The target was a putative heavy-metal chelation domain-containing protein from Archaea.

Target sequence: MKWRYAVVGLKRPSYRVFLDEASRRARALGVEDEYANVRVLGADYASFSSRDYALMKGKEIIVDCEVRGFHGQAFTDTPSQMRCKVRELLQVDVEGSRGRALLFSCLNCLMALSGEICGTVHCRRDAPERCGEMLADEIERRFGLDVKIAHIGFQPGHVKATSSRFKEVLVTDLNPENIGKVKFGVKILSGDENPRAIEWADVACITGSAIVNGTLFDLLELCEEKGTYPLVYGVTVKGAAKIMGLPVFCPLSCDSIEEG

Starting nanobody, numbered sequentially along the chain: EVQLVESGGGLVQAGESLRLSCAASGSTDRILSMGWYRQPPGKQREGVAAITLNFRIMYAESVKGRFAISKANAKNTVYLQMNSLRPEDTAVYYCKVKALKVDYWGQGTQVTVSS

Folding the sequences together gives this model.
Amino acid sequence: MKWRYAVVGLKRPSYRVFLDEASRRARALGVEDEYANVRVLGADYASFSSRDYALMKGKEIIVDCEVRGFHGQAFTDTPSQMRCKVRELLQVDVEGSRGRALLFSCLNCLMALSGEICGTVHCRRDAPERCGEMLADEIERRFGLDVKIAHIGFQPGHVKATSSRFKEVLVTDLNPENIGKVKFGVKILSGDENPRAIEWADVACITGSAIVNGTLFDLLELCEEKGTYPLVYGVTVKGAAKIMGLPVFCPLSCDSIEEG
Amino acid sequence: EVQLVESGGGLVQAGESLRLSCAASGSTDRILSMGWYRQPPGKQREGVAAITLNFRIMYAESVKGRFAISKANAKNTVYLQMNSLRPEDTAVYYCKVKALKVDYWGQGTQVTVSS
């Protein structure tokens, strides 16, 4: 007999839930009529140590939302640049990735301003490489060296660190230019392989920027179905994850875009 | 290597309440979900309530609105508050924990509801 559930707790959130949460916070903070500055930050800003990072290739861009001197960032391939009131910024279409990038950068900014989260600015220079080493340490500490790891999204620092330390590592990516290439001894598979990779893995490392491209919740549900631990990482998802109670791995994030 | 300690069962009258607890120890960093199943006399084991890593809470239809599941993350302990108990809630209640691909079960605790 099949076990039946009635869901009473958190439903799978619609993106409108996060829009409402951002709007409520903007009102509570008294910033609805203050200006948000939304900027595009690319390779010159990030100065990552390798050209393999999507940002260094121009395939993704950092969207930085600033309100009252606080910053919230989102990683996206659909960036926007603008200056408008916070209330106007929060009238975005959350069914598109462009609107979601604006929403989640703004949500991160507002939650940094309220003090609910910190570290809403993406790391720079060699920090992604150090972050990869810290990720491998965390996986080893929590799960041991025998686990199978699937990277959902090619983050070079992460893959370099885990592939050198763990015996069984798979990588999938959505970027056609990465698919089929071998990096750090691991062949990069198509994102179409995500269900098989997640089912195979004990731990799935998932970029939090998947919330912008609209795939995060499907990936989380698949992990739950397959009994795979979803290790979600990065700045983009930080505000949403706090609201959901979802753990996020993001050890080297910053609070300011000033020179480090 | 997850160990489970259940408590809180007993004999109560219809309409009364009980609170079950289940504390997990050992390899608790691997836990994906915690919850309860029950086995009524002469029947198959059935799901009651669960709470998952991504904070989904699930209930059997027969207990929805009467039972409440909660979790103390710092203690790796899950609770089942059972209100408005009925004789048909009489069962052995088992804590279940999923840790990665492995299911762990408690020893079971008897709940008996008399009319």

All structures and outcomes described here were computed, and none was measured in an experiment.

## Trial 1: Leu100

In the binder's CDR3, leucine 100, which rested against the target's Phe143, was mutated to aspartate. The modelled interface deteriorated sharply, and the starting design remained the current lead. No reliable binding pose emerged, probably because a charged carboxylate is costly to bury beside an aromatic ring.

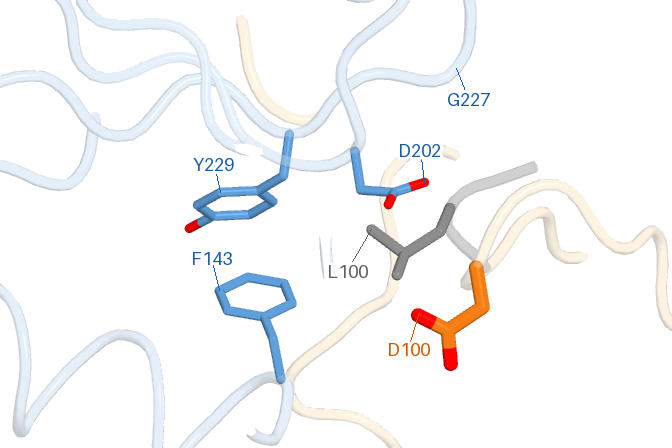
Leucine 100 to aspartate near Phe143 and Asp202, with the old side chain gray, the new one orange and these and other target residues blue. In every panel, a dashed line is a polar contact in that particular model; only those that persist from model to model count as bonds in the text.

## Trial 2: Leu32

Leucine 32 in CDR1, which lay against target residues Gly227, Thr228 and Tyr229, was changed to tyrosine. The predicted effect was strongly negative. The variant could not be placed on the target with confidence, suggesting that the larger ring did not fit this site.

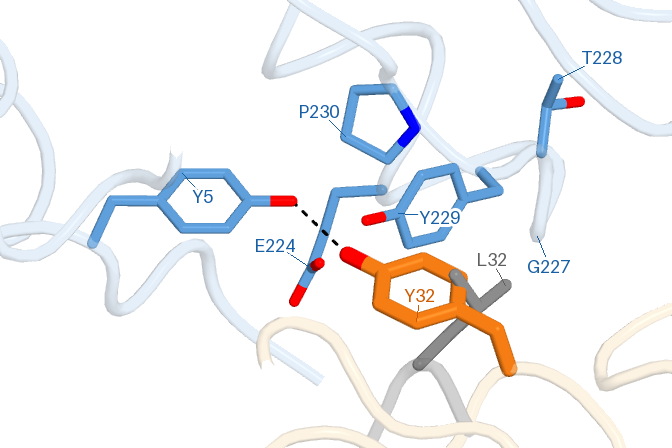
Leucine 32 to tyrosine, with the target's Gly227, Thr228 and Tyr229.

## Trial 3: Tyr59

This trial changed tyrosine 59 to leucine in CDR2. The tyrosine touched the target's Val8 and shared a backbone hydrogen bond with its Ala6. The score was essentially unchanged, so the mutation was not kept. Leucine preserved both contacts, neither of which appeared to need a ring.

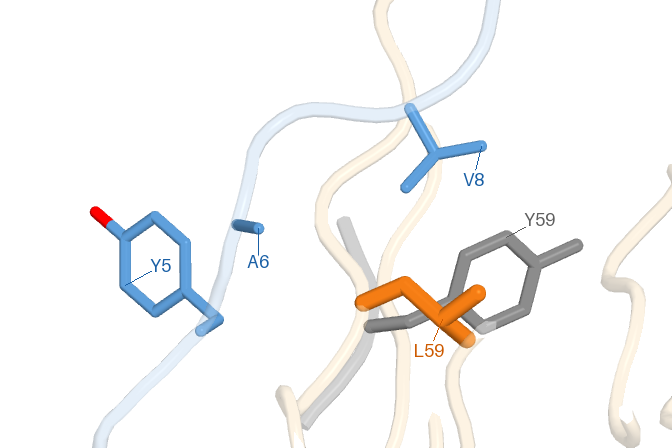
Tyrosine 59 to leucine, with the target's Tyr5, Ala6 and Val8.

## Trial 4: Tyr59

Tyrosine 59, still contacting target Ala6 and Val8, was next mutated to asparagine. The predicted effect was neutral, and tyrosine stayed. Asparagine made no lasting contact with the target, which implied that this position contributed little.

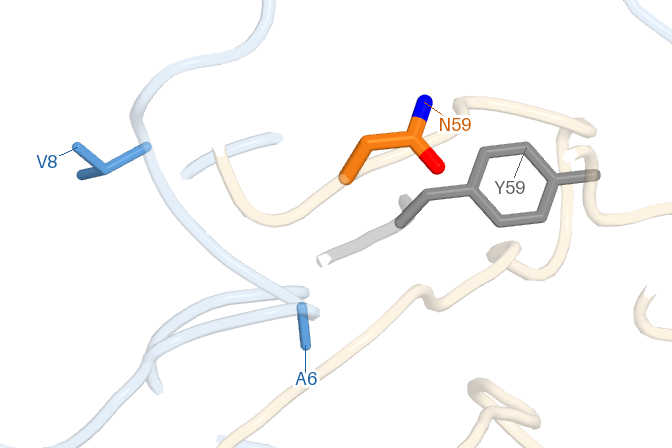
Tyrosine 59 to asparagine, beside target Ala6 and Val8.

## Trial 5: Leu100

Leucine 100, the CDR3 neighbor of target Phe143, was changed to methionine. The variant was a better predicted binder and became the current lead. Met100 kept the Phe143 contact and also reached the target's Asp202 and Tyr229. Its longer, flexible side chain probably fitted this partly aromatic surface more fully.

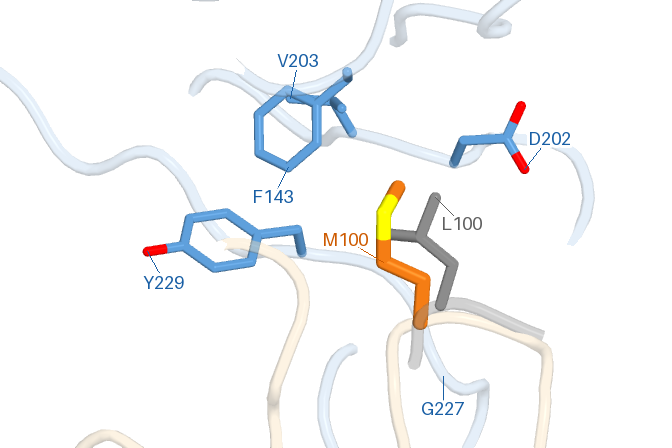
Leucine 100 to methionine, among target Phe143, Asp202 and Tyr229.

## Trial 6: Arg30

The mutation of arginine 30 to glycine replaced a CDR1 residue that leaned on target Phe143 and hydrogen-bonded to its backbone. It was expected to reduce affinity and was dropped. Gly30 only grazed the target's Phe143 and Tyr229, so lost packing and hydrogen bonding were the likely cause, perhaps along with a looser loop.

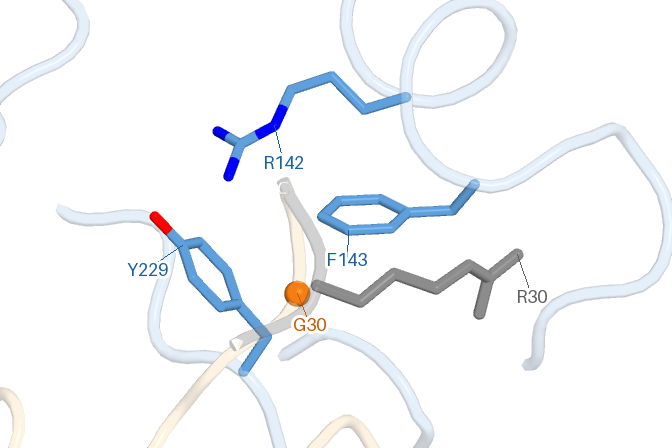
Arginine 30 to glycine, with the target's Arg142, Phe143 and Tyr229.

## Trial 7: Tyr59

Tyrosine 59 to asparagine was tried again, now alongside Met100. In this lead, the tyrosine's backbone hydrogen bond went to the backbone of target Val8. The two designs scored about equally, and the current lead stood. Asn59 merely brushed Val8, again suggesting a dispensable contact.

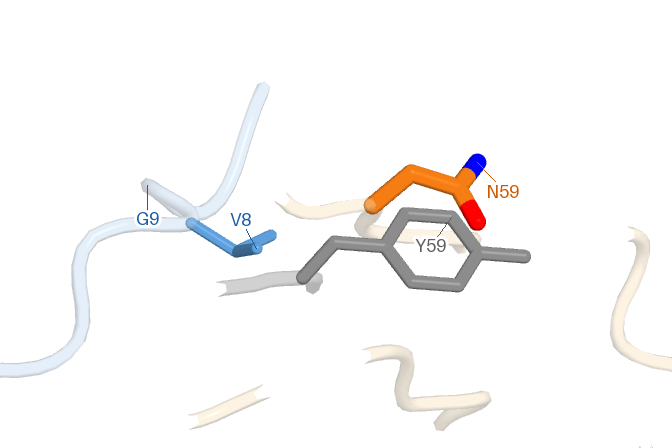
Tyrosine 59 to asparagine, beside target Val8 and Gly9.

## Trial 8: Leu32

Leucine 32, seated along the target stretch from Gly227 to Tyr229, was mutated to phenylalanine. The result was inferior by the score. Phe32 touched target Glu224 and Gly227 but no longer Thr228 or Tyr229. Since both aromatic replacements fared poorly, ring size or shape was a likelier common cause than tyrosine's hydroxyl.

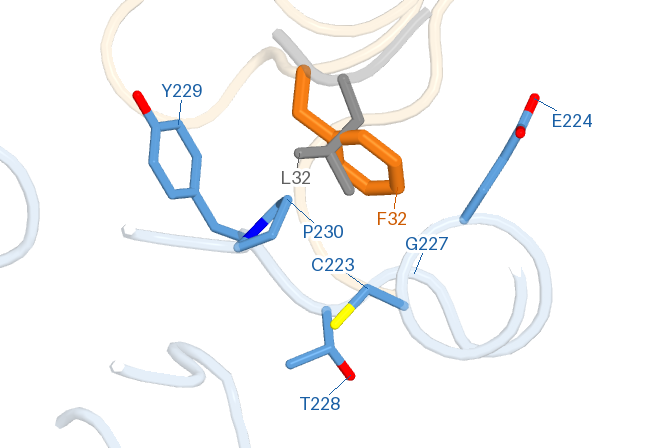
Leucine 32 to phenylalanine, with target Glu224, Gly227, Thr228 and Tyr229.

## Trial 9: Lys101

In CDR3, lysine 101 was changed to arginine. The lysine hydrogen-bonded to the target backbone at Glu199, Ala201 and Lys226, bonded to Thr228 as well, and lay against Gly227. The modelled interface deteriorated, and lysine was retained.

Arginine kept all these contacts and added a salt bridge to target Asp202, so the contacts did not explain the result. Its broad guanidinium group may have suited the site less well than a compact amine.

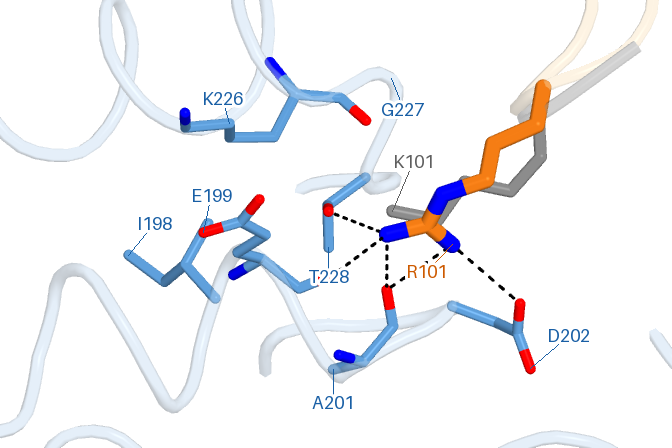
Lysine 101 to arginine, among target Glu199, Ala201, Asp202, Lys226 and Thr228.

## Trial 10: Lys101

Lysine 101, with the same network of hydrogen bonds, was then mutated to tryptophan. This variant was a far poorer predicted binder. It had no dependable pose, plausibly because a bulky, uncharged indole could not replace an amine surrounded by oxygen atoms.

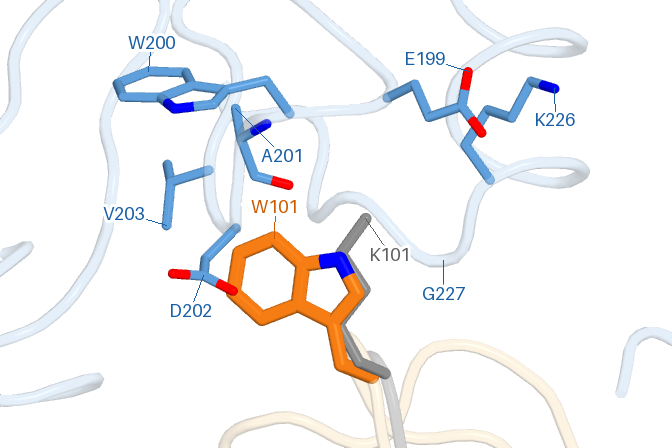
Lysine 101 to tryptophan, overlaid on the earlier design's pose near target Glu199, Ala201 and Lys226.

## Trial 11: Arg56

Arginine 56 in CDR2, which contacted target Glu221 and formed a salt bridge with Glu224, was changed to lysine. The predicted effect was negative. Lys56 lost the bridge and only skimmed the target's Leu10 and Glu221, although binder Lys98 gained a hydrogen bond to the Glu224 backbone. Positive charge alone apparently could not substitute for arginine's reach and contact area.

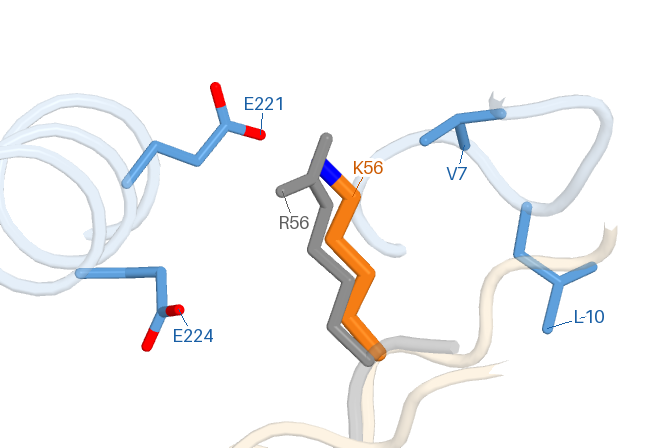
Arginine 56 to lysine, with the target's Leu10, Glu221 and Glu224.

## Trial 12: Met100

Methionine 100, nestled against target Phe143, Asp202 and Tyr229, was mutated to phenylalanine. By the score, the variant was inferior to the current lead. The ring kept those partners and added target Val147, but the binder's Lys101 lost its hydrogen bonds to target Glu199, Lys226 and Thr228. The rigid ring probably gained packing at its neighbor's expense.

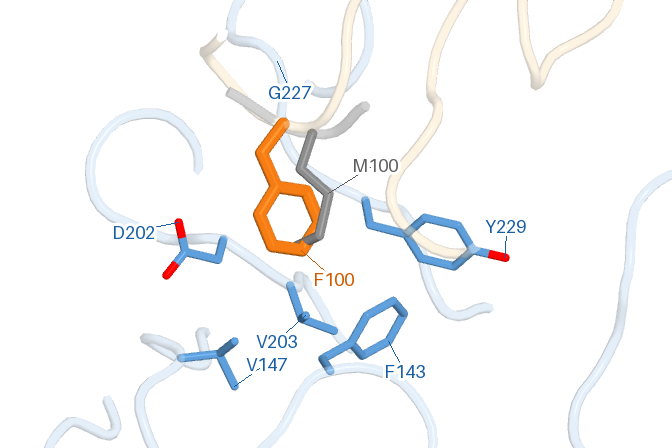
Methionine 100 to phenylalanine, among target Phe143, Val147, Asp202 and Tyr229.

## Trial 13: Arg56

Arginine 56, the partner of target Glu221 and Glu224, was changed to tyrosine. Predicted binding stayed about level, and arginine was kept. Tyr56 lay against the target's Lys11, Arg12, Pro13 and Glu221, while binder Ser33 gained a hydrogen bond to Glu224. These gains may have offset the missing salt bridge.

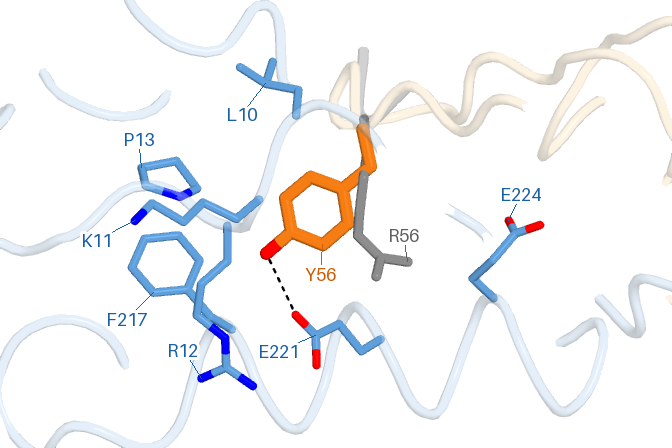
Arginine 56 to tyrosine, with target Lys11, Arg12, Pro13, Glu221 and Glu224.

## Trial 14: Ser33

Serine 33 in CDR1, which had no consistent contact with the target, was mutated to valine. The modelled interface improved, and this design became the current lead.

Val33 itself scarcely reached target Glu224, but binder Thr52 gained a hydrogen bond to that residue. Meanwhile, the binder's Arg30 and Lys101 lost bonds to the target backbone at Phe143 and Glu199, respectively, and its Tyr37 left target Trp3. These mixed changes gave no clear explanation, though the branched valine may have helped position CDR2.

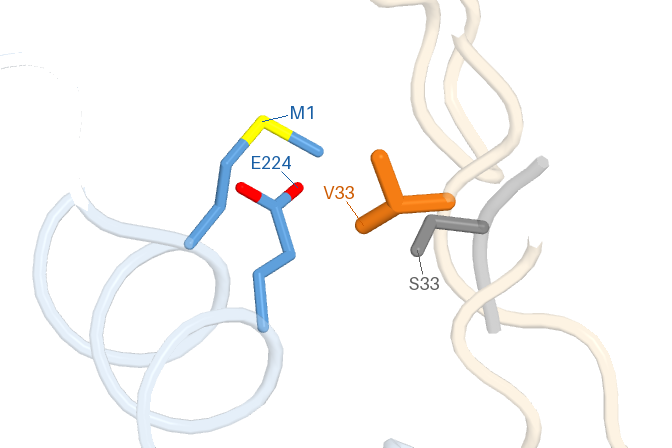
Serine 33 to valine, near the target's Met1 and Glu224.

## Trial 15: Asn54

In CDR2, asparagine 54, which touched target Leu246, was changed to serine. The mutation was expected to enhance affinity and joined Val33 and Met100 in the current lead.

Ser54 contacted target Leu220 and hydrogen-bonded to Glu224 through both backbone and side chain. Elsewhere, binder Tyr59 and Lys64 settled against target Val8, and binder Asn73 bonded to the backbone of target Gly245, while Lys101 lost its bond to target Lys226. The smaller residue probably let the loop sit closer around Glu224.

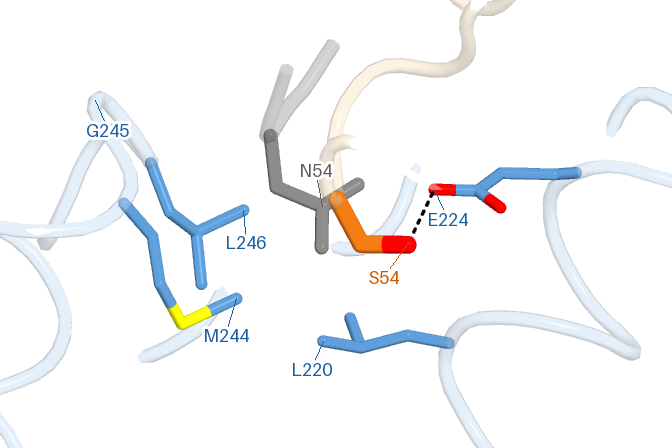
Asparagine 54 to serine, with target Leu220, Glu224, Gly245 and Leu246.

## Trial 16: Lys101

Lysine 101 was mutated to threonine. By now the lysine retained only its hydrogen bond to the backbone of target Ala201 and its contact with Gly227. The variant was a poorer predicted binder and was set aside. Thr101 still touched Gly227 but was presumably too short to reach Ala201. A new bond from binder Lys98 to the target's Glu224 backbone apparently did not compensate.

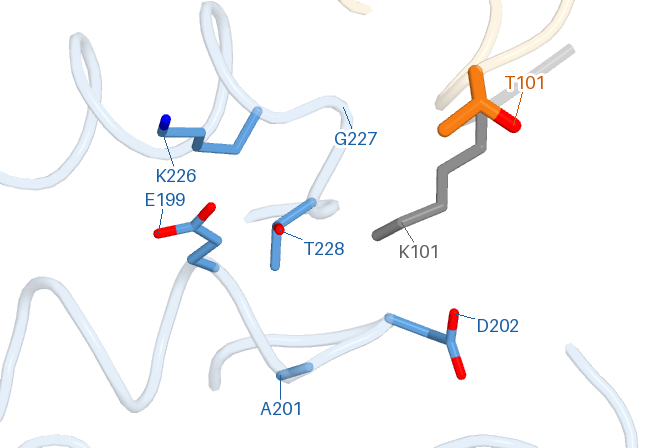
Lysine 101 to threonine, near target Ala201, Lys226 and Gly227.

## The final design and what the predictions favor

The best design combined serine 33 to valine, asparagine 54 to serine and leucine 100 to methionine. It was far superior to the start by the score, and its interface was modelled with confidence.

Final sequence: EVQLVESGGGLVQAGESLRLSCAASGSTDRILVMGWYRQPPGKQREGVAAITLSFRIMYAESVKGRFAISKANAKNTVYLQMNSLRPEDTAVYYCKVKAMKVDYWGQGTQVTVSS

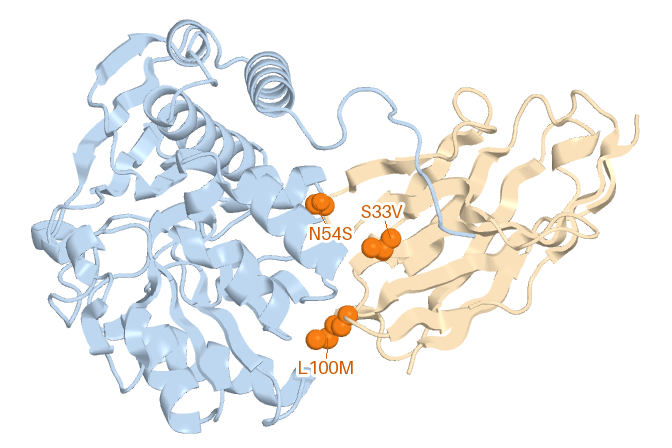
The whole final complex, with the target pale blue, the binder pale orange and side chains that differ from the start as orange spheres.

Around the target's Phe143 and Tyr229, the predictions favored nonpolar side chains that fitted without crowding: flexible methionine at binder position 100 and leucine at 32, supported by arginine at 30. The target backbone near Ala201 was best served by lysine at 101.

Target Glu224 was the polar hub, engaged by the binder's Thr52, Ser54 and Arg56. Here the predictions favored a small hydrogen-bonding residue at 54 and valine at 33. Position 56 accepted either arginine's salt bridge or tyrosine's broad packing, while 59 tolerated both replacements tried.

The changes most strongly disfavored were aspartate at 100, tyrosine at 32 and tryptophan at 101. The predictions also argued against phenylalanine at 32 or 100, glycine at 30, threonine at 101, and swapping lysine and arginine at 56 or 101, where shape seemed to matter even with the charge preserved.